Q: What surface does this nanobody cover on its target, PTS sugar transporter subunit IIA from Sneathia?

The target sequence: MYGVIVTAHGSLATGLESALKLVNGEMKNVKYCNFLETYTSEDIKEKIKKAIQELEDYEGIFILTDIMGGTPSNQAVLLSQNEKNIKVLGGVNFSMLYAAANAEGNMEVALKDILEEFKEVIGYFGQEEKSSEQALFSDGI

The starting nanobody, numbered sequentially along its chain: QVQLQESGGGLVQPGGSLRLSCAASGSLLDLPFVGWYRQPPGKQREWVATIISRGGTDYADSVKGRFAISRDNAKNTVYLQMNDLKPEDTAVYYCNAGRREGWSWGQGTQVTVSS

Predicted complex (target, then binder):
Amino acid sequence: MYGVIVTAHGSLATGLESALKLVNGEMKNVKYCNFLETYTSEDIKEKIKKAIQELEDYEGIFILTDIMGGTPSNQAVLLSQNEKNIKVLGGVNFSMLYAAANAEGNMEVALKDILEEFKEVIGYFGQEEKSSEQALFSDGI
Amino acid sequence: QVQLQESGGGLVQPGGSLRLSCAASGSLLDLPFVGWYRQPPGKQREWVATIISRGGTDYADSVKGRFAISRDNAKNTVYLQMNDLKPEDTAVYYCNAGRREGWSWGQGTQVTVSS
Repeated sequence: MYGVIVTAHGSLATGLESALKLVNGEMKNVKYCNFLETYTSEDIKEKIKKAIQELEDYEGIFILTDIMGGTPSNQAVLLSQNEKNIKVLGGVNFSMLYAAANAEGNMEVALKDILEEFKEVIGYFGQEEKSSEQALFSDGI
Repeated sequence: QVQLQESGGGLVQPGGSLRLSCAASGSLLDLPFVGWYRQPPGKQREWVATIISRGGTDYADSVKGRFAISRDNAKNTVYLQMNDLKPEDTAVYYCNAGRREGWSWGQGTQVTVSS
């Protein structure tokens, strides 16, 4: 069993917590760190560091972040540099969280399985095409 | 794995400027982000700045307003323009970048700001 930390902009992390609780109940191995508008990079670093310490008894830790290269991700990467059993992922969604929270076995195999599950849940229903453009804003993040 | 090479470090007086370069193997357009980090003497590595491929830029509070990250896709190079340098900016500067399958660091370039 692995520890899991979700860290993301705004209230996304606790939003995912509410969804996980509904589907899977309370999970002791999962911690949530919101990167709120008033936070500095040091604030989120300290929150992630505290979460890592609270999960130190697990075999390893998955840190799930929303934006690769965003502030929560960058601080998680820095904190993982001295810990060989910490894996940092970007682009968190509910399926990634669910898979990480229930992961077992070898950590490298579990990482691959989590990333493959991510691919399986992104889809499109129906025949109609929709033109969609999404701008990813990282100003102030 | 993308290969990264930093350059442009050196010795500079307080208040001076330097421009660091991070040359990437392959196209920068294929990288979700490129970041700059630094490791001051006797301290842990810290984040400095990031440019996200189709997004904006972000900076650590300690360098905001003094440093600017930019990219030149034709040269596959990311720059860190460092202005108004202070002794506290003395560090080895590293770039990093990553893809879905993993990410990597450059070898680092030394920046020394004399006090």

A: It covers a target loop containing M68 and G69, and the adjoining helix with T71, N74, V77 and L78. All structures and effects on binding described here are computed predictions, not laboratory measurements. Each candidate makes changes to the template, the best binder so far, and is compared with it.

Q: What happens with I52→N and D58→N, both in the binder's CDR2?

A: The modelled interaction gets weaker. I52 grazed the target's I67 to G70 loop, and D58 hydrogen-bonded to target T71. The candidate has no reliable placement, so the asparagines' contacts are unknown.

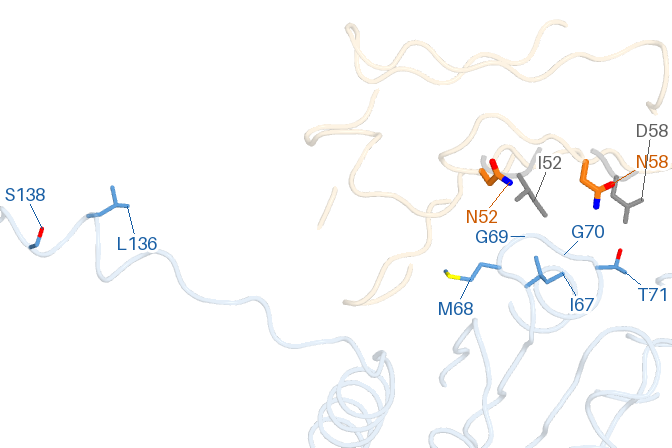
D58→N and I52→N beside target I67 to T71, with old side chains gray, new ones orange and target residues blue. Only one of the repeated predictions is pictured each time, with dashes for its possible hydrogen bonds; the text follows the consensus of the predictions, so the two can differ.

Q: And F33→S in CDR1, with I52→T and G56→R in CDR2?

A: This is inferior by the score. F33 lay against target M68 and G69, I52 brushed that loop, and G56 had no lasting contact. No dependable pose emerges; smaller, more polar residues at 33 and 52 may cover the loop poorly.

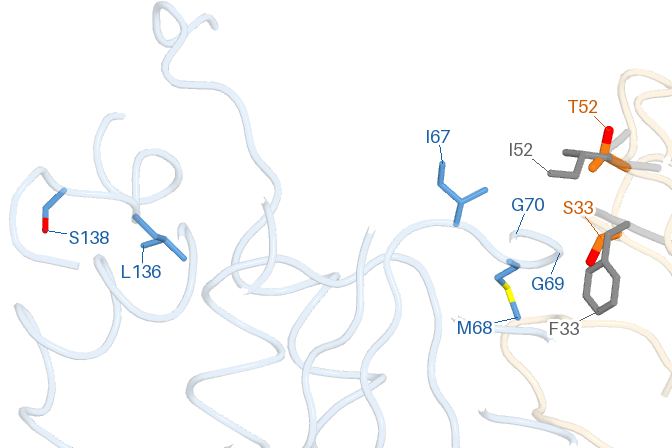
F33→S and I52→T near target I67 to G70.

Q: What about P32→Y in CDR1, with E101→D and W103→I in CDR3?

A: The modelled interaction gets stronger, and this becomes the template. Y32 rests on target M68 as proline did, I103 takes over from tryptophan against target V77, and position 101 stays out of steady contact. An aromatic ring suits methionine and isoleucine suits valine, but the partners are unchanged and no single change can be credited.

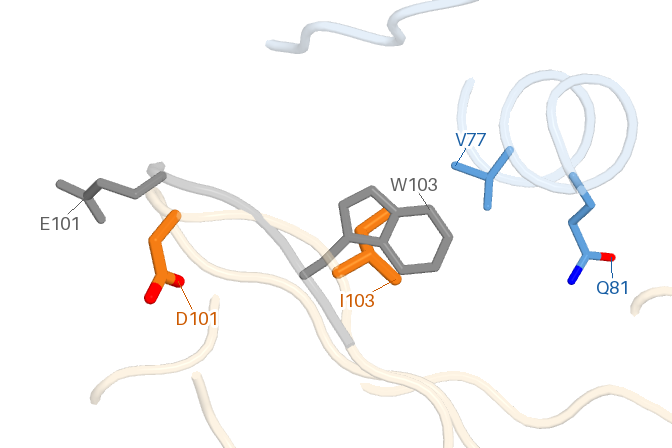
W103→I and E101→D, with target V77 and Q81.

Q: How does I52→L fare alongside I103→W?

A: It is inferior by the score. In the template, I52 sits against target G69 and I103 against target V77. Both replacements remain hydrophobic, yet the binder finds no settled position, which hints that shape matters at one site or both.

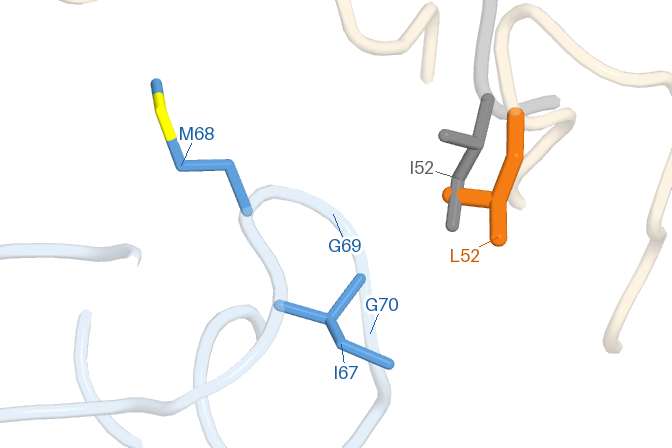
I52→L beside target I67 to G70.

Q: Suppose the changes are Y32→R, T50→S and D58→R?

A: The modelled interaction gets much weaker, with no trustworthy pose. Y32 covered target M68, CDR2's T50 touched target G69 and hydrogen-bonded to N74, and D58 bonded to target T71. Serine keeps a hydroxyl, but two long, positively charged arginines may fit these uncharged partners badly.

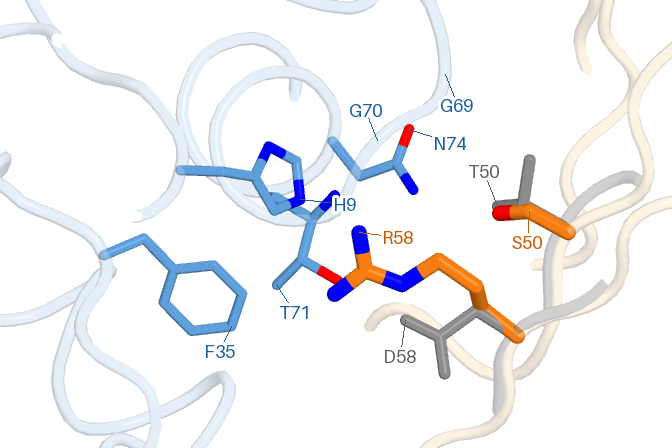
D58→R and T50→S laid onto the template's pose, near target G69, T71 and N74.

Q: What comes of T50→L with I103→G?

A: By the score it is far inferior. Leucine lacks the hydroxyl for T50's bond to target N74, and glycine has no side chain to lay against target V77. Either loss could explain why the complex is left uncertain.

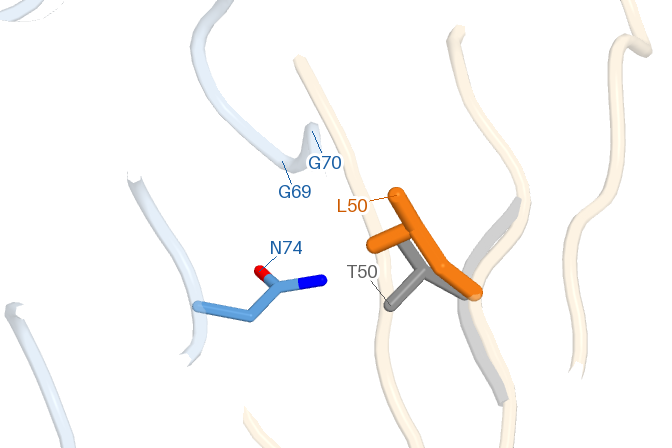
T50→L laid onto the template's pose, near target G69, G70 and N74.

Q: And Y32→K with I103→W?

A: A much weaker modelled interaction results, without a convincing pose. The changes replace the ring on target M68 with a charged chain and add bulk beside target V77. The starting binder accommodated tryptophan there, so bulk alone is an incomplete explanation.

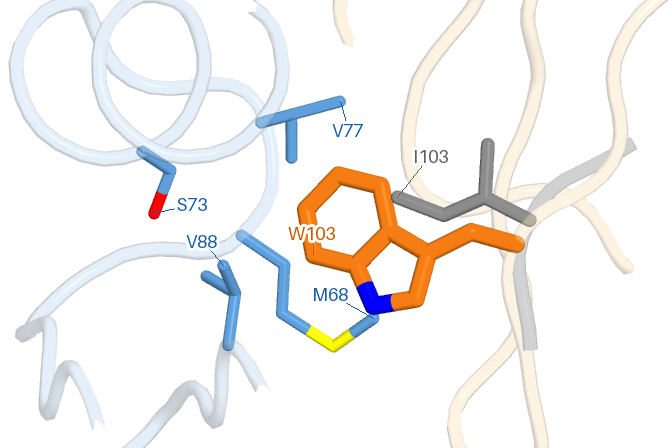
I103→W among target M68, S73, V77 and V88.

Q: What do D58→E and I103→T do?

A: The modelled interaction is about the same, and the template stays. The longer E58 keeps the bond to target T71, adds bonds to that residue's backbone and to target H9, and touches G70. Binder I52 also gains contact with target I67, and binder D61 bonds to target S41. T103, however, loses the hold on target V77, so gains and losses may cancel.

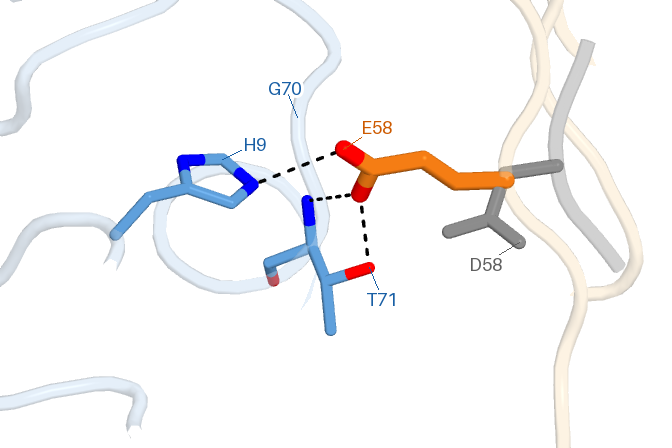
D58→E with target H9, G70 and T71.

Q: How about R99→T and I103→F in CDR3?

A: The pair is inferior by the score. R99 only skimmed target M68, while I103 rested on target V77. A rigid ring may fit there less well than isoleucine, though no reliable pose shows whether it does.

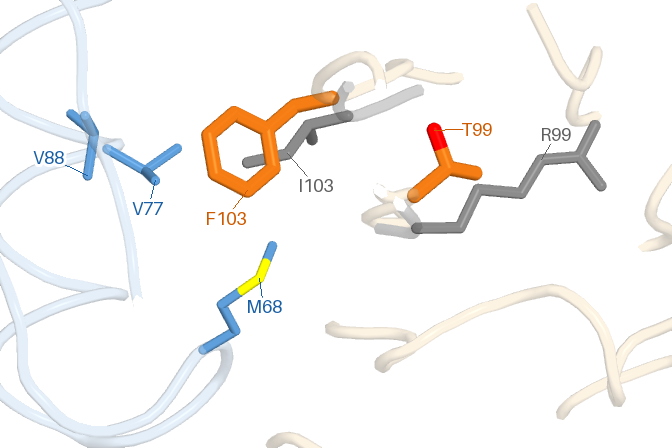
I103→F and R99→T near target M68, V77 and V88.

Q: And N96→T with R99→M, also in CDR3?

A: The modelled interaction weakens, and the binder's placement becomes unclear. N96 had no steady target partner and R99 hardly reached target M68, so the contacts do not explain this.

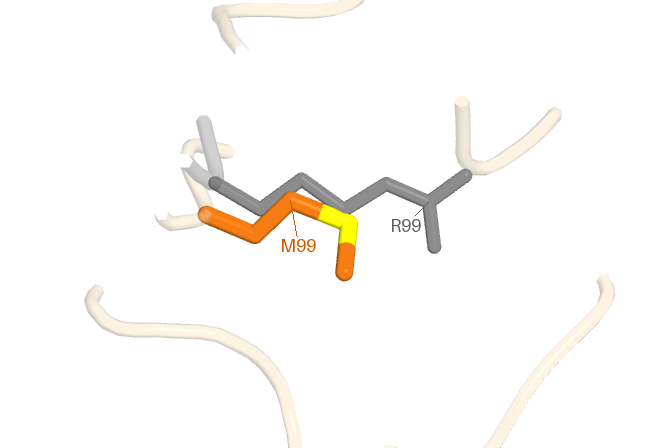
R99→M, with no target residue close enough to be drawn.

Q: What follows from F33→L and I52→F?

A: The candidate is far inferior by the score. F33 lay on target M68 and G69, with I52 also on G69. Moving the aromatic ring from 33 to 52 gives no dependable complex, perhaps because this glycine-rich loop needs a close fit in shape.

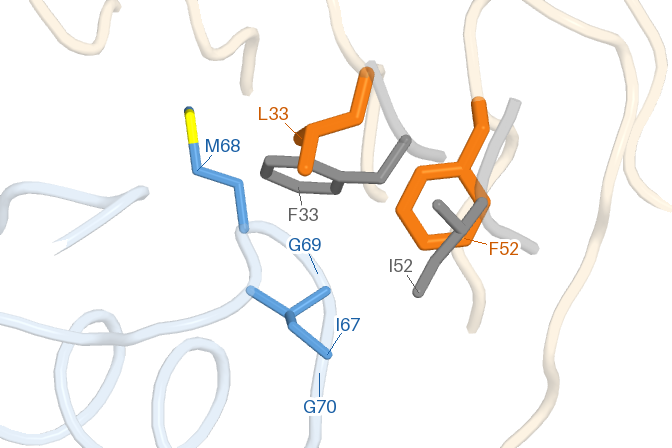
I52→F and F33→L beside target I67 to G70.

Q: What about Y32→R, F33→L and R100→K?

A: The modelled interaction gets much weaker. Both CDR1 rings that covered target M68 are removed, a plausible reason for the lack of a settled pose. R100, in CDR3, had no lasting target contact in this template, and lysine preserves its charge.

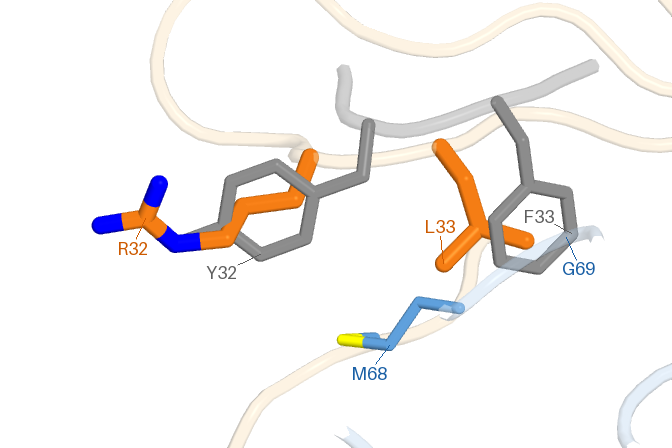
F33→L and Y32→R next to target M68 and G69.

Q: What do I52→N and D58→N do on the present template?

A: They make the modelled interaction much stronger, and both are carried forward. N52 only brushes target M68 where isoleucine lay on G69, and N58 keeps the bond to target T71 without a negative charge. Binder F33 leaves target M68 and G69. In the framework, Y37 gains a bond to the backbone of target N74, and R45 meets and bonds to target Q81.

The binder seems to settle differently on the helix. This same pair was inferior by the score on the starting sequence, so its effect appears to depend on the Y32, D101 and I103 background.

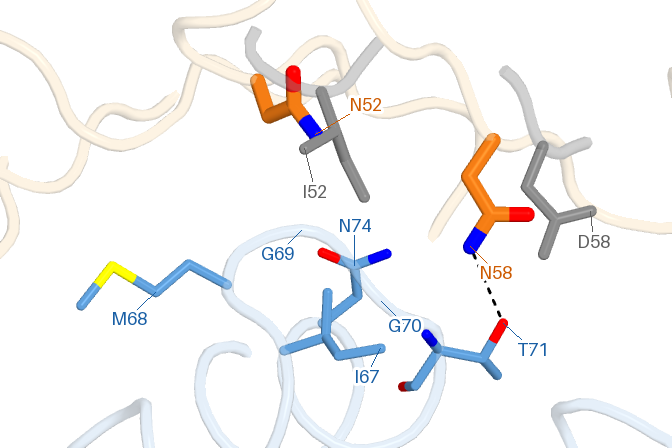
D58→N and I52→N with target I67 to T71 and N74.

Q: How do F33→Y and N58→D compare?

A: They are far inferior by the score. F33 has come to lie on target V77, whereas Y33 sits on target M68 and G69. D58 still bonds to target T71, so loss of that bond is not the cause. The returning charge or the shifted ring could be.

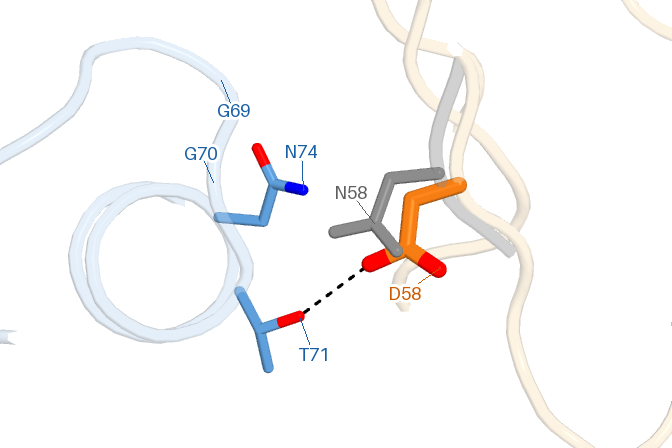
N58→D near target G69, G70, T71 and N74.

Q: And N58→D paired with I103→F?

A: Here the modelled interaction becomes much weaker, with no credible pose. N58 bonded to target T71 and I103 lay against target V77. Both candidates that restore aspartate suffer, suggesting this template prefers the neutral amide, but neither isolates that change.

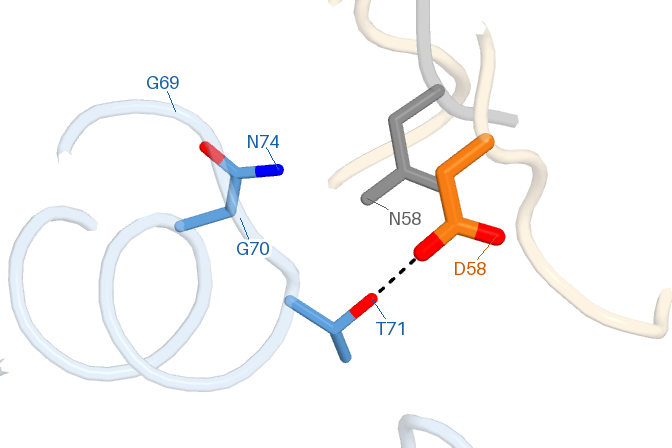
N58→D beside target T71, with G69, G70 and N74 nearby.

Q: What is the effect of G56→L and R100→P?

A: This candidate is superior by the score and becomes the template. Neither old residue had a steady target contact; L56 now grazes target I67, while P100 still has none. Binder N52 gains a hydrogen bond to the backbone of target M68, and binder R45 loses its bond to target Q81. Replacing glycine and introducing proline both restrict backbone motion, so the loops may be better held in shape.

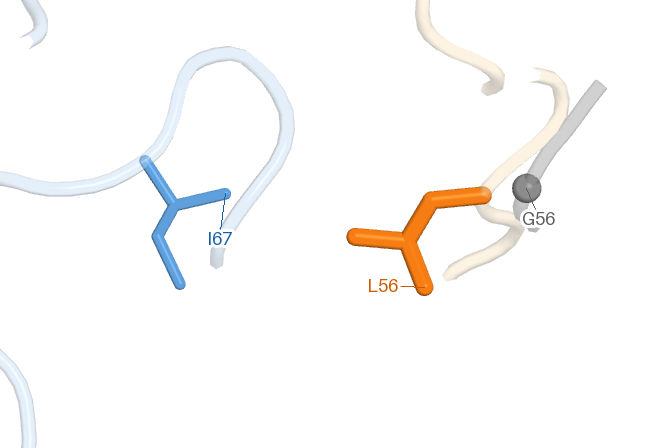
G56→L beside target I67.

Q: What about N58→I, N96→D and I103→N?

A: The modelled interaction gets much weaker, and no pose is dependable. N58 bonded to target T71 and the backbone of G69, which an isoleucine side chain cannot do. N96 skimmed target V77 and I103 rested on it, so a charge and an amide there probably suit that hydrophobic spot poorly.

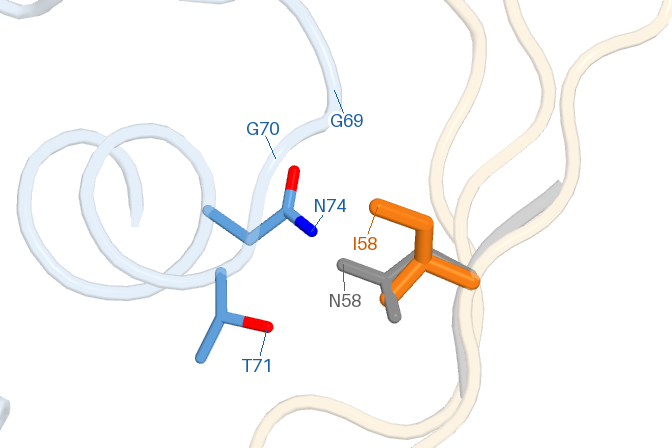
N58→I laid onto the template's pose, near target G69, T71 and N74.

Q: And T50→Q with I103→Q?

A: It is far inferior by the score, again without a reliable placement. T50 fitted against target G69 and N74 and bonded to the latter. Glutamine can hydrogen-bond but may be too long for that space, and at 103 it offers target V77 a polar tip instead of a hydrocarbon branch.

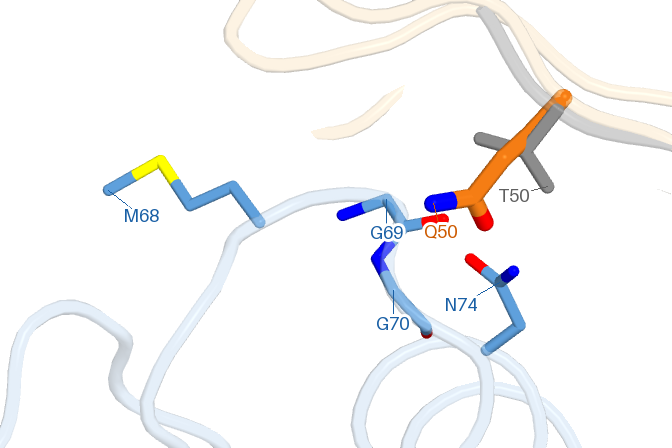
T50→Q laid onto the template's pose, near target M68, G69, G70 and N74.

Q: Which design is best overall?

A: The template carrying P32→Y, I52→N, G56→L, D58→N, R100→P, E101→D and W103→I. Its modelled interaction is much stronger than the starting binder's, and its interface is predicted with confidence.

Its sequence is: QVQLQESGGGLVQPGGSLRLSCAASGSLLDLYFVGWYRQPPGKQREWVATINSRGLTNYADSVKGRFAISRDNAKNTVYLQMNDLKPEDTAVYYCNAGRPDGISWGQGTQVTVSS

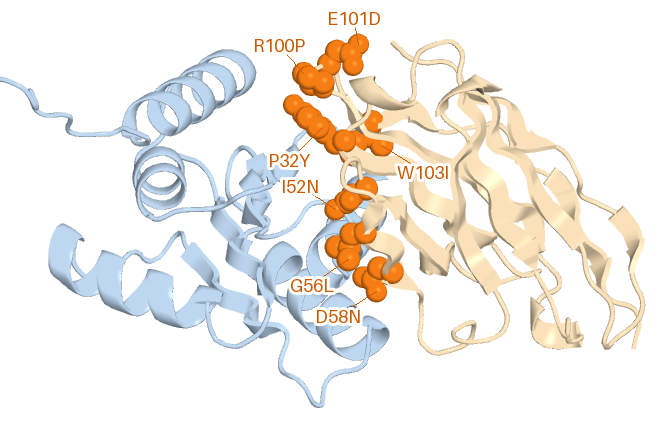
The whole final complex, with the target pale blue, the binder pale orange and side chains that differ from the start as orange spheres.

Q: So what does this target want from a binder?

A: The predictions favor compact, neutral hydrogen-bonding side chains in CDR2. Binder T50 bonds to target N74, N52 to the backbone of target M68, and N58 to target T71 and the backbone of G69. The asparagines help only in the context that already includes Y32, D101 and I103.

Around them, the predictions favor an aromatic Y32 on target M68 and a branched, hydrophobic I103 on target V77. The framework completes the interface: Y37 bonds to the backbone of target N74 and lies on L78, R45 touches target L78 and Q81, W47 covers target S41 and N74, and W105 meets target Q81.

They disfavor positive charge at 32, replacing F33 or T50, restoring aspartate at 58, and putting rings, glycine or amides at 103. These changes all came in combinations, so each warning is an inference rather than an isolated effect.